The target is a PTS EIIB type-2 domain-containing protein, from a family associated with bacterial sugar uptake. The binder, a nanobody, faces a site formed by helices near the two ends of the target sequence and their adjoining loops.

Target sequence: MRVLVSCANGSGTSLMMMRTAQKALEGLGFEITNIHHCSISEGKNTARNYDVVYTPTTFTDMFKDAAARGVEVIGIKNPMSAKEIAEATEKSSLPERFLNK

Starting nanobody: EVQVVESGGGLVQPGGSLRLSCAASGFTVPFSELQIGWYRQAPGNQHERVAIILKRKRAYYPDSVKGRFTISRDNAKNTGYLQMNSLKSEDTAVYYCATGYLDDYNEWYEYWGQGTQVTVSS

Numbering runs sequentially along each chain rather than by an antibody scheme. The target's site offers hydrophobic side chains (Leu28, Pro95, Leu99), positive charges (Lys23, Lys83, Lys91) and negative ones (Glu87, Glu90, Glu96). All structures and binding effects described here are computed predictions, not laboratory measurements. Each trial alters the incumbent, the best design so far, and is compared with it.

What happens with lysine in place of Leu54, a residue in the nanobody's CDR2 loop that rests against the target's Leu28, Glu90 and Leu99?

Result: Predicted affinity decreases sharply, and the starting design remains the incumbent. The variant has no reliable modelled placement, so its contacts are unknown. Burying a charge beside two target leucines is probably costly, even with a glutamate nearby.

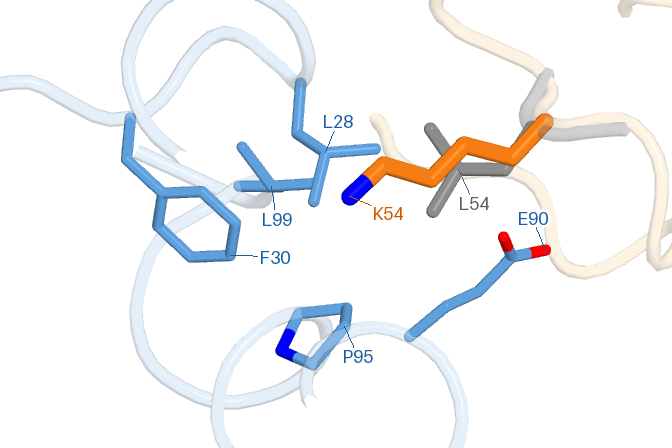
Lysine (orange) in place of Leu54 (gray), overlaid on the earlier pose, with target residues including Leu28, Glu90 and Leu99 in blue. Dashes in these pictures mark polar contacts in a single prediction; the text goes by what most predictions agree on, which may be fewer bonds.

Nanobody Tyr60 lies across the target's Pro95, Glu96, Leu99 and Asn100. How does aspartate fare in its place?

Result: The change is predicted to be severely damaging and is dropped. No dependable arrangement of the complex emerges. A likely difficulty is that aspartate brings negative charge close to the target's Glu96 and its nonpolar neighbours.

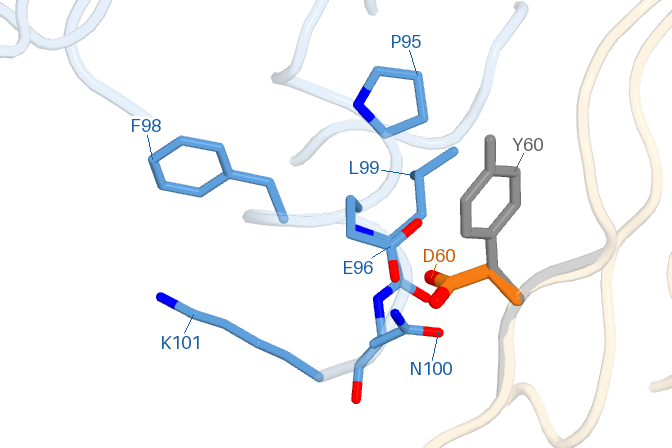
Aspartate in place of Tyr60, overlaid on the earlier pose near target Pro95, Glu96, Leu99 and Asn100.

In the CDR3 loop, Asp104 forms a salt bridge with the target's Lys83. What does glutamate in its place do?

Result: Predicted affinity decreases, so aspartate stays. Glutamate keeps the charge but adds a methylene group, which may misplace the carboxylate. The variant's position on the target is too uncertain to confirm this.

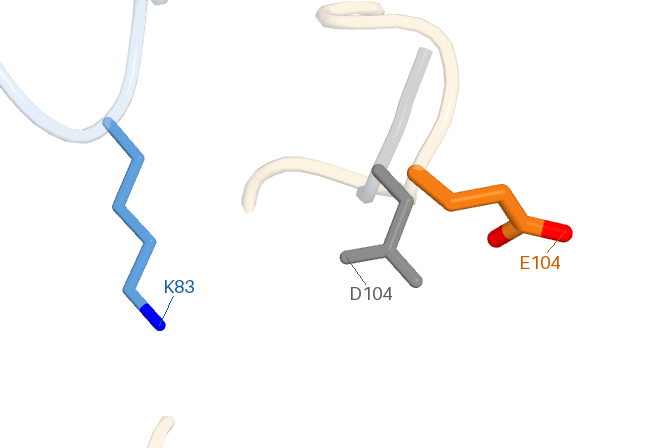
Glutamate in place of Asp104, with target Lys83.

What about serine in place of Gly100, a CDR3 residue with no consistent target contact?

Result: Predicted affinity increases, and this variant becomes the incumbent. Serine only grazes the target's Gly27, but nanobody Asn106 and Trp108 gain hydrogen bonds to target Lys23, and Trp108 also settles against that residue. Being less flexible than glycine, serine may steady the loop in a shape that helps its neighbours engage.

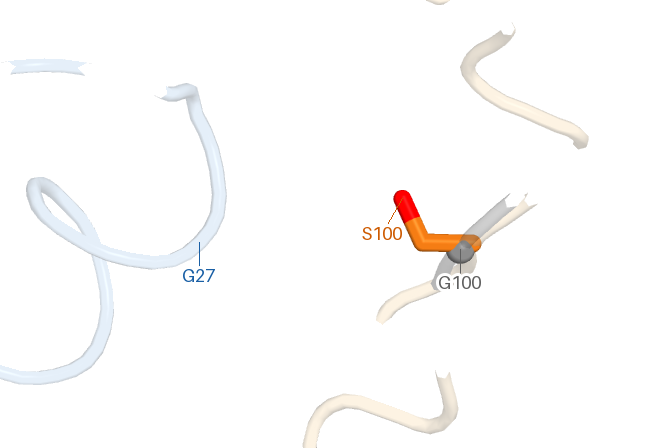
Serine in place of Gly100, with target Gly27.

Nanobody Leu54 now touches the target's Glu90, Pro95 and Leu99. How does valine in its place compare?

Result: A large decrease in predicted affinity leaves the incumbent standing. Of those target residues, valine reaches only Glu90. It is hydrophobic but a carbon shorter than leucine, apparently too short to fill this space.

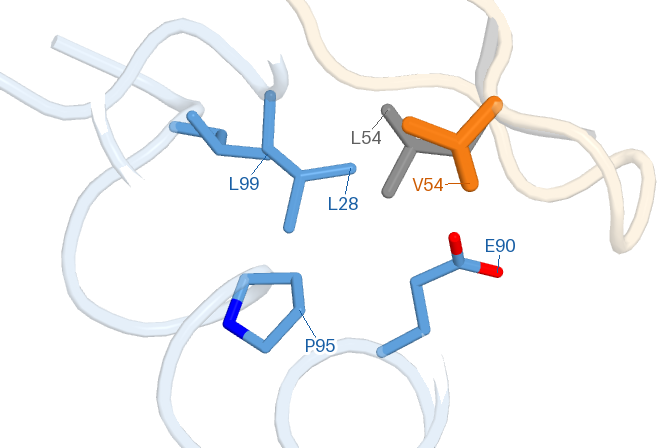
Valine in place of Leu54, with target Leu28, Glu90, Pro95 and Leu99.

Arg56 in CDR2 lies against the target's Glu90 and Lys91, forming a salt bridge with the first while bringing like charge near the second. What follows from phenylalanine in its place?

Result: The change is predicted to be advantageous and is carried forward. The ring lies along target Glu87, Glu90 and Lys91. The backbones of nanobody Phe56 and Lys55 both hydrogen-bond to Glu90, and Lys55 gains contact with Glu87. Covering the carbon stems of these charged residues and removing a repulsion seem to outweigh the lost salt bridge.

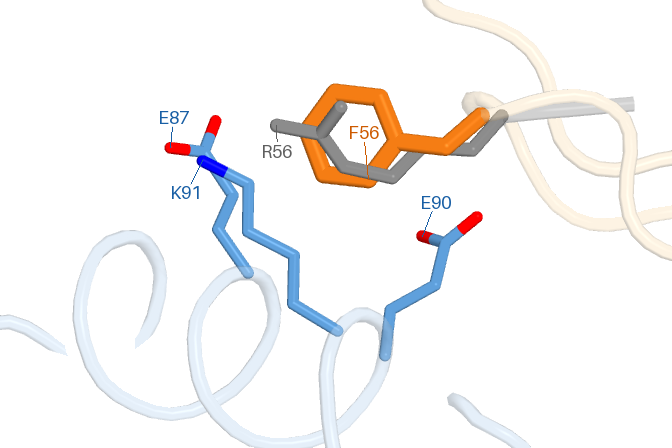
Phenylalanine in place of Arg56, with target Glu87, Glu90 and Lys91.

What is the effect of glutamate in place of Asp103, a CDR3 residue that just brushes the target's Lys83?

Result: Predicted affinity decreases, and Asp103 is retained. Glutamate finds no lasting partner, and neighbouring Asp104 loses its salt bridge to target Lys83. Position 103 may matter through the shape it gives the loop.

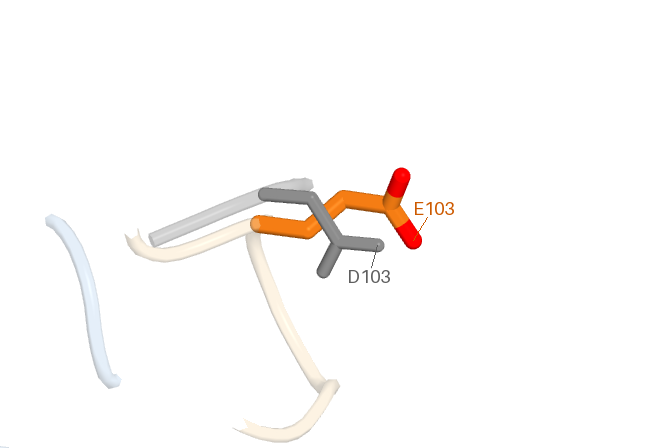
Glutamate in place of the nanobody's Asp103.

Nanobody Tyr61 hydrogen-bonds through its backbone to target Asn100. Nanobody Asn106 does likewise to target Lys23, and also bonds to the backbone of target Met80 and Ala82 while resting on Ala82. What happens with threonine in place of Tyr61 together with phenylalanine in place of Asn106?

Result: The pair is predicted to be highly damaging, and neither change is kept. The complex cannot be modelled with confidence. Phenylalanine cannot reproduce asparagine's side-chain hydrogen bonds, which makes it a suspect, but the two effects cannot be separated.

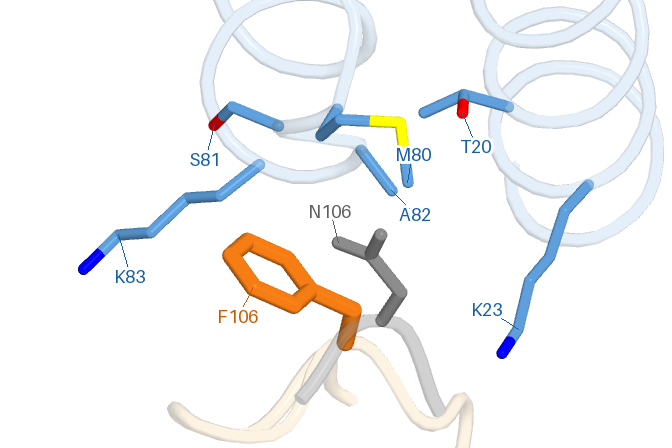
Phenylalanine in place of Asn106, with target residues including Lys23, Met80 and Ala82.

With the same contacts at stake, how does serine in place of Tyr61 do alongside phenylalanine in place of Asn106?

Result: Predicted affinity again decreases steeply, with no trustworthy placement, and the incumbent holds. The shared phenylalanine is a plausible cause. However, both trials also remove the aromatic ring at position 61, so neither isolates it.

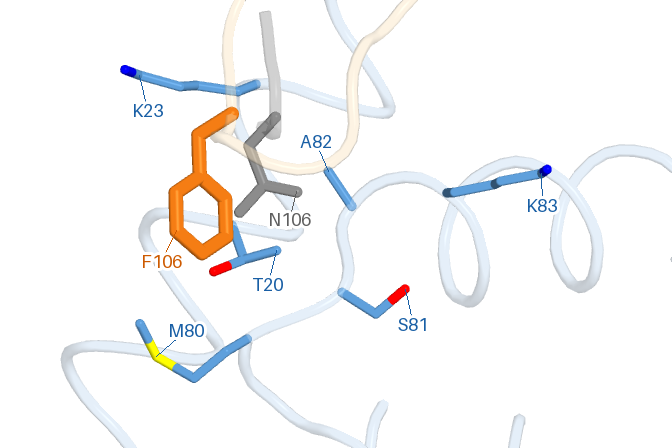
Phenylalanine in place of Asn106 in the serine-containing pair, near target Lys23, Met80 and Ala82.

Nanobody Lys55 leans on the target's Glu87, forms a salt bridge with it, and bonds through its backbone to target Glu90. What does glutamine in its place do?

Result: The change is predicted to be damaging, so lysine stays. Glutamine preserves the backbone bond but loses both interactions with Glu87, suggesting that a neutral amide is a poor substitute for positive charge here.

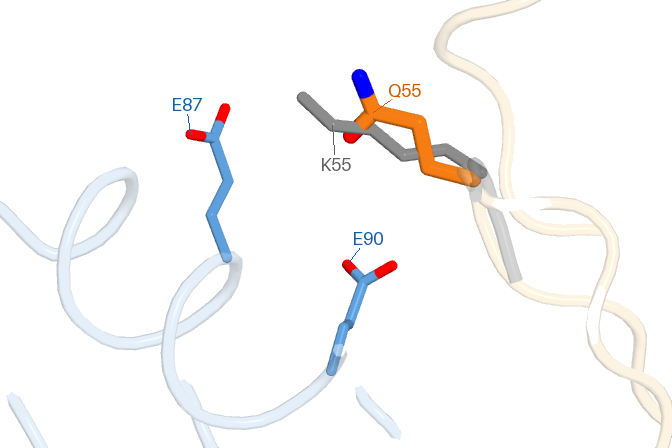
Glutamine in place of Lys55, with target Glu87 and Glu90.

How about arginine in place of Leu54, which still sits against the target's Glu90, Pro95 and Leu99?

Result: Predicted affinity decreases greatly, and leucine is retained. Arginine touches target Leu28 and Glu90 and makes a salt bridge with the latter, but gives up Pro95 and Leu99. Nanobody Lys55 also loses its hold on target Glu87 and Glu90. The new charge pair appears to be poor compensation for disturbing the surrounding fit.

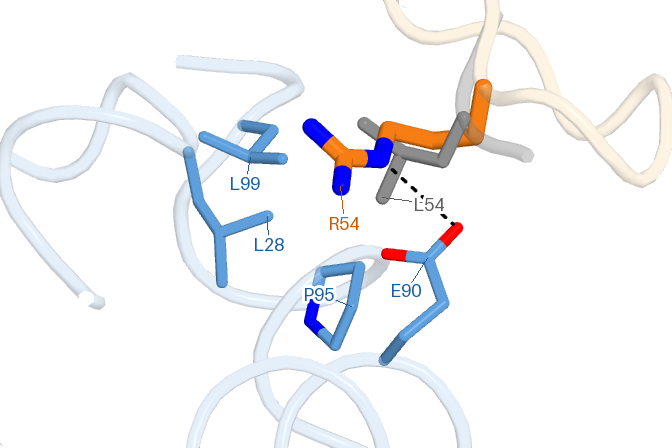
Arginine in place of Leu54, with target Leu28, Glu90, Pro95 and Leu99.

Lys57 in CDR2 makes only glancing contact with the target's Glu90. What comes of glycine in its place?

Result: Predicted affinity increases, giving a new incumbent. Glycine's contact with Glu90 is just as faint, and nanobody Asp104 loses its salt bridge to target Lys83, so the contacts do not explain the gain. Glycine may allow a backbone turn that is strained with other residues.

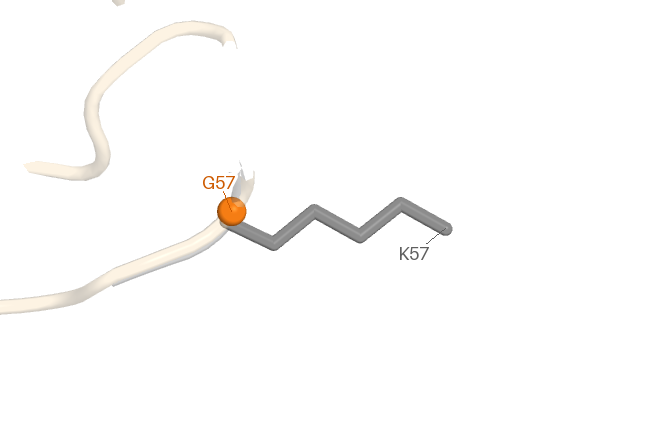
Glycine in place of the nanobody's Lys57.

What happens with lysine in place of Arg58, which hydrogen-bonds to the target's backbone at Glu90 and Ser92?

Result: The change is predicted to be tolerated, with essentially no difference, and the incumbent keeps arginine. Lysine makes no persistent target contact, so those hydrogen bonds seem to contribute little overall, perhaps because water can replace them.

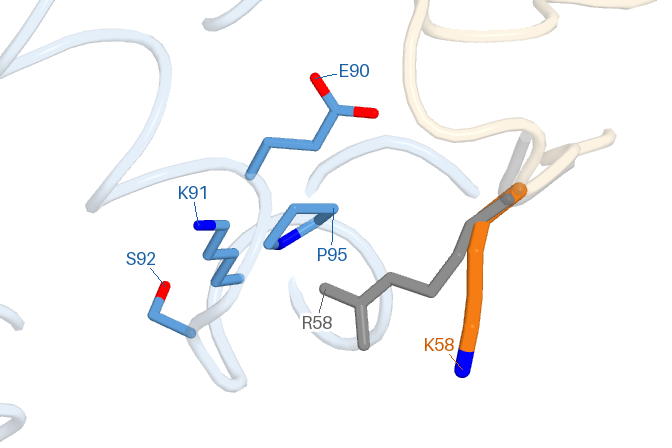
Lysine in place of Arg58, with target Glu90, Lys91, Ser92 and Pro95.

Glu107 in CDR3 forms a salt bridge with the target's Lys23. How does aspartate in its place compare?

Result: Predicted affinity decreases, and glutamate stays. The salt bridge survives, so the contacts offer no clear explanation. The shorter side chain may make the same pairing with less favourable geometry.

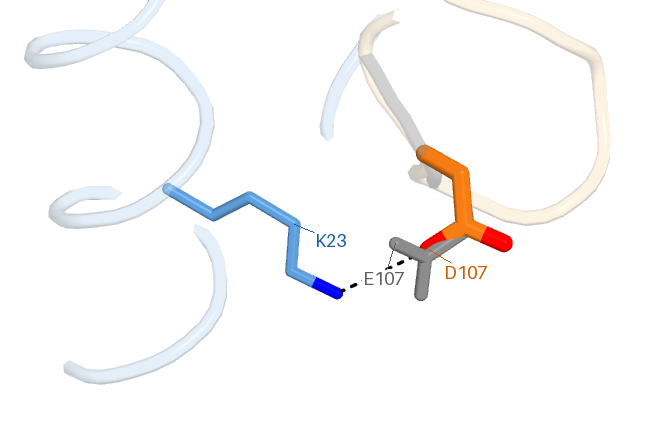
Aspartate in place of Glu107, with target Lys23.

What does leucine do in place of Gly57, which only skims the target's Glu90?

Result: This change is predicted to be damaging and is set aside. Leucine finds no stable contact, and a salt bridge between nanobody Glu33 and target Lys83 disappears. Since glycine outranks both lysine and leucine, backbone freedom probably matters more here than a side chain.

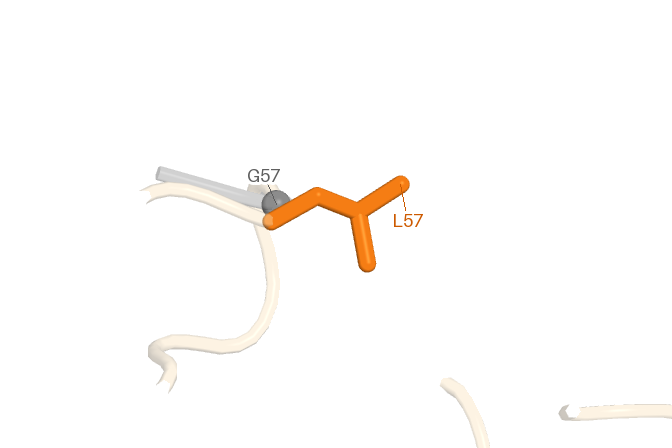
Leucine in place of the nanobody's Gly57.

Nanobody Tyr60 covers the target's Pro95, Glu96, Leu99 and Asn100, while the backbone of neighbouring Tyr61 bonds to that asparagine. What follows from glycine in place of Tyr60 together with phenylalanine in place of Tyr61?

Result: Together they are predicted to be advantageous, and both enter the incumbent. Gly60 lightly touches target Leu99 and Asn100, and Phe61 keeps the backbone bond. Nanobody Arg49 moves its hydrogen bond from the backbone of target Leu99 to that of Gly29, against which it now rests. Nanobody Ile52 gains contact with target Leu99, while Leu54 loses target Pro95. Removing the ring at 60 may let the surfaces resettle, though neither change can be credited alone. This also suggests that aspartate's earlier difficulty involved more than losing tyrosine.

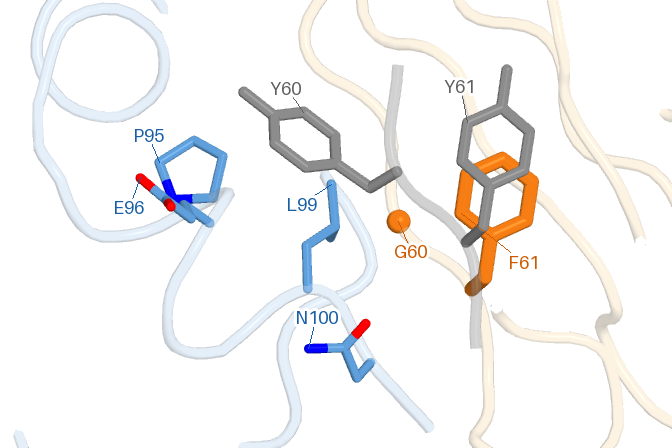
Glycine in place of Tyr60 and phenylalanine in place of Tyr61, with target Pro95, Glu96, Leu99 and Asn100.

How does histidine fare in place of Lys55, which still lies against target Glu87 in a salt bridge and bonds through its backbone to target Glu90?

Result: Predicted affinity decreases sharply, so lysine remains. Only the backbone bond persists, and relief of a like-charge approach between nanobody Glu33 and target Glu87 does not compensate. Histidine is shorter than lysine and mostly uncharged at neutral pH, so, like glutamine, it probably cannot supply the charge that Glu87 favours.

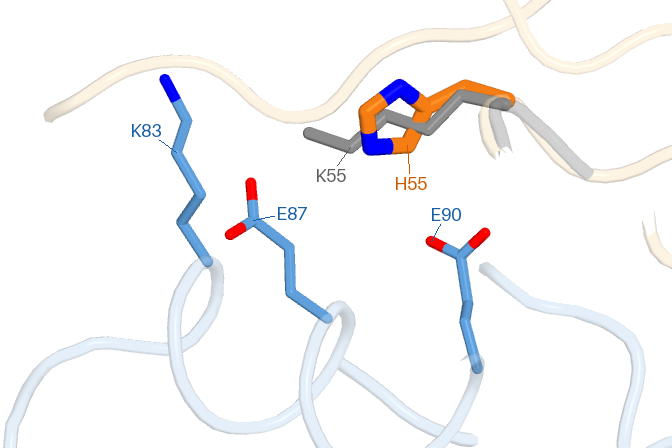
Histidine in place of Lys55, with target Lys83, Glu87 and Glu90.

What about phenylalanine in place of Leu54, now nestled against the target's Leu28, Glu90 and Leu99?

Result: The change is predicted to be strongly damaging, and the incumbent stands. The ring keeps those contacts and adds target Pro95, but nanobody Arg49 no longer rests on target Gly29, nor Ile52 on target Leu99. The extra bulk may wedge the neighbouring surfaces apart.

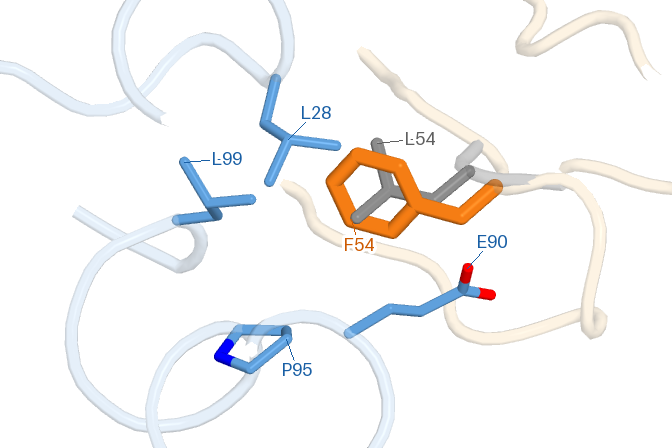
Phenylalanine in place of Leu54, with target Leu28, Glu90, Pro95 and Leu99.

The best design overall carries serine in place of Gly100, phenylalanine in place of Arg56, glycine in place of Lys57, glycine in place of Tyr60 and phenylalanine in place of Tyr61. Its predicted affinity is far higher than the starting design's, and its interface is modelled with confidence.

Final nanobody: EVQVVESGGGLVQPGGSLRLSCAASGFTVPFSELQIGWYRQAPGNQHERVAIILKFGRAGFPDSVKGRFTISRDNAKNTGYLQMNSLKSEDTAVYYCATSYLDDYNEWYEYWGQGTQVTVSS

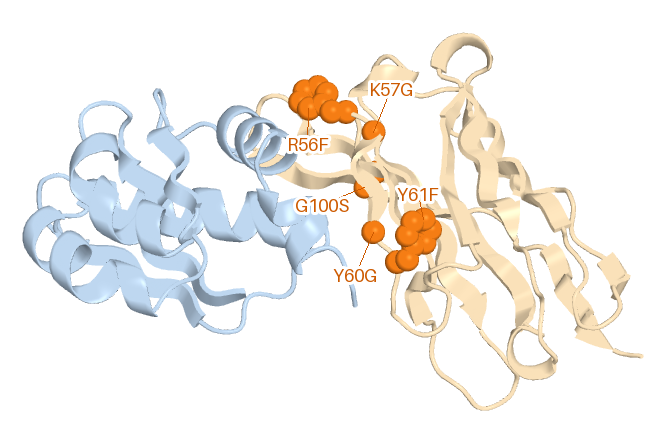
The whole final complex, with the target pale blue, the nanobody pale orange and the side chains that differ from the start as orange spheres.

What, then, does this target want from a binder? In CDR2, the predictions favour leucine at 54, fitted against target Leu28, Glu90 and Leu99; the smaller, larger and positively charged replacements tried all fare much worse. They favour lysine at 55 to pair with target Glu87, phenylalanine at 56 to lie along the target's helix, and flexible glycine at 57. Position 58 accepts arginine or lysine. Glycine at 60 and phenylalanine at 61 are supported only as a pair.

In CDR3, the predictions favour serine at 100, aspartate at 103, aspartate at 104, whose salt bridge to target Lys83 is present again in the final model, and glutamate at 107, facing target Lys23. Nanobody Asn106 bonds to the target's backbone and Trp108 covers target Lys23, Ala24, Gly27 and Leu28, although neither position is tested alone.

The predictions argue against aspartate at 60, against removing the charge at 55, and against combining phenylalanine at 106 with a small polar residue at 61. They also discourage exchanging aspartate and glutamate at 103, 104 or 107, where side-chain length appears to matter even when the charge stays the same.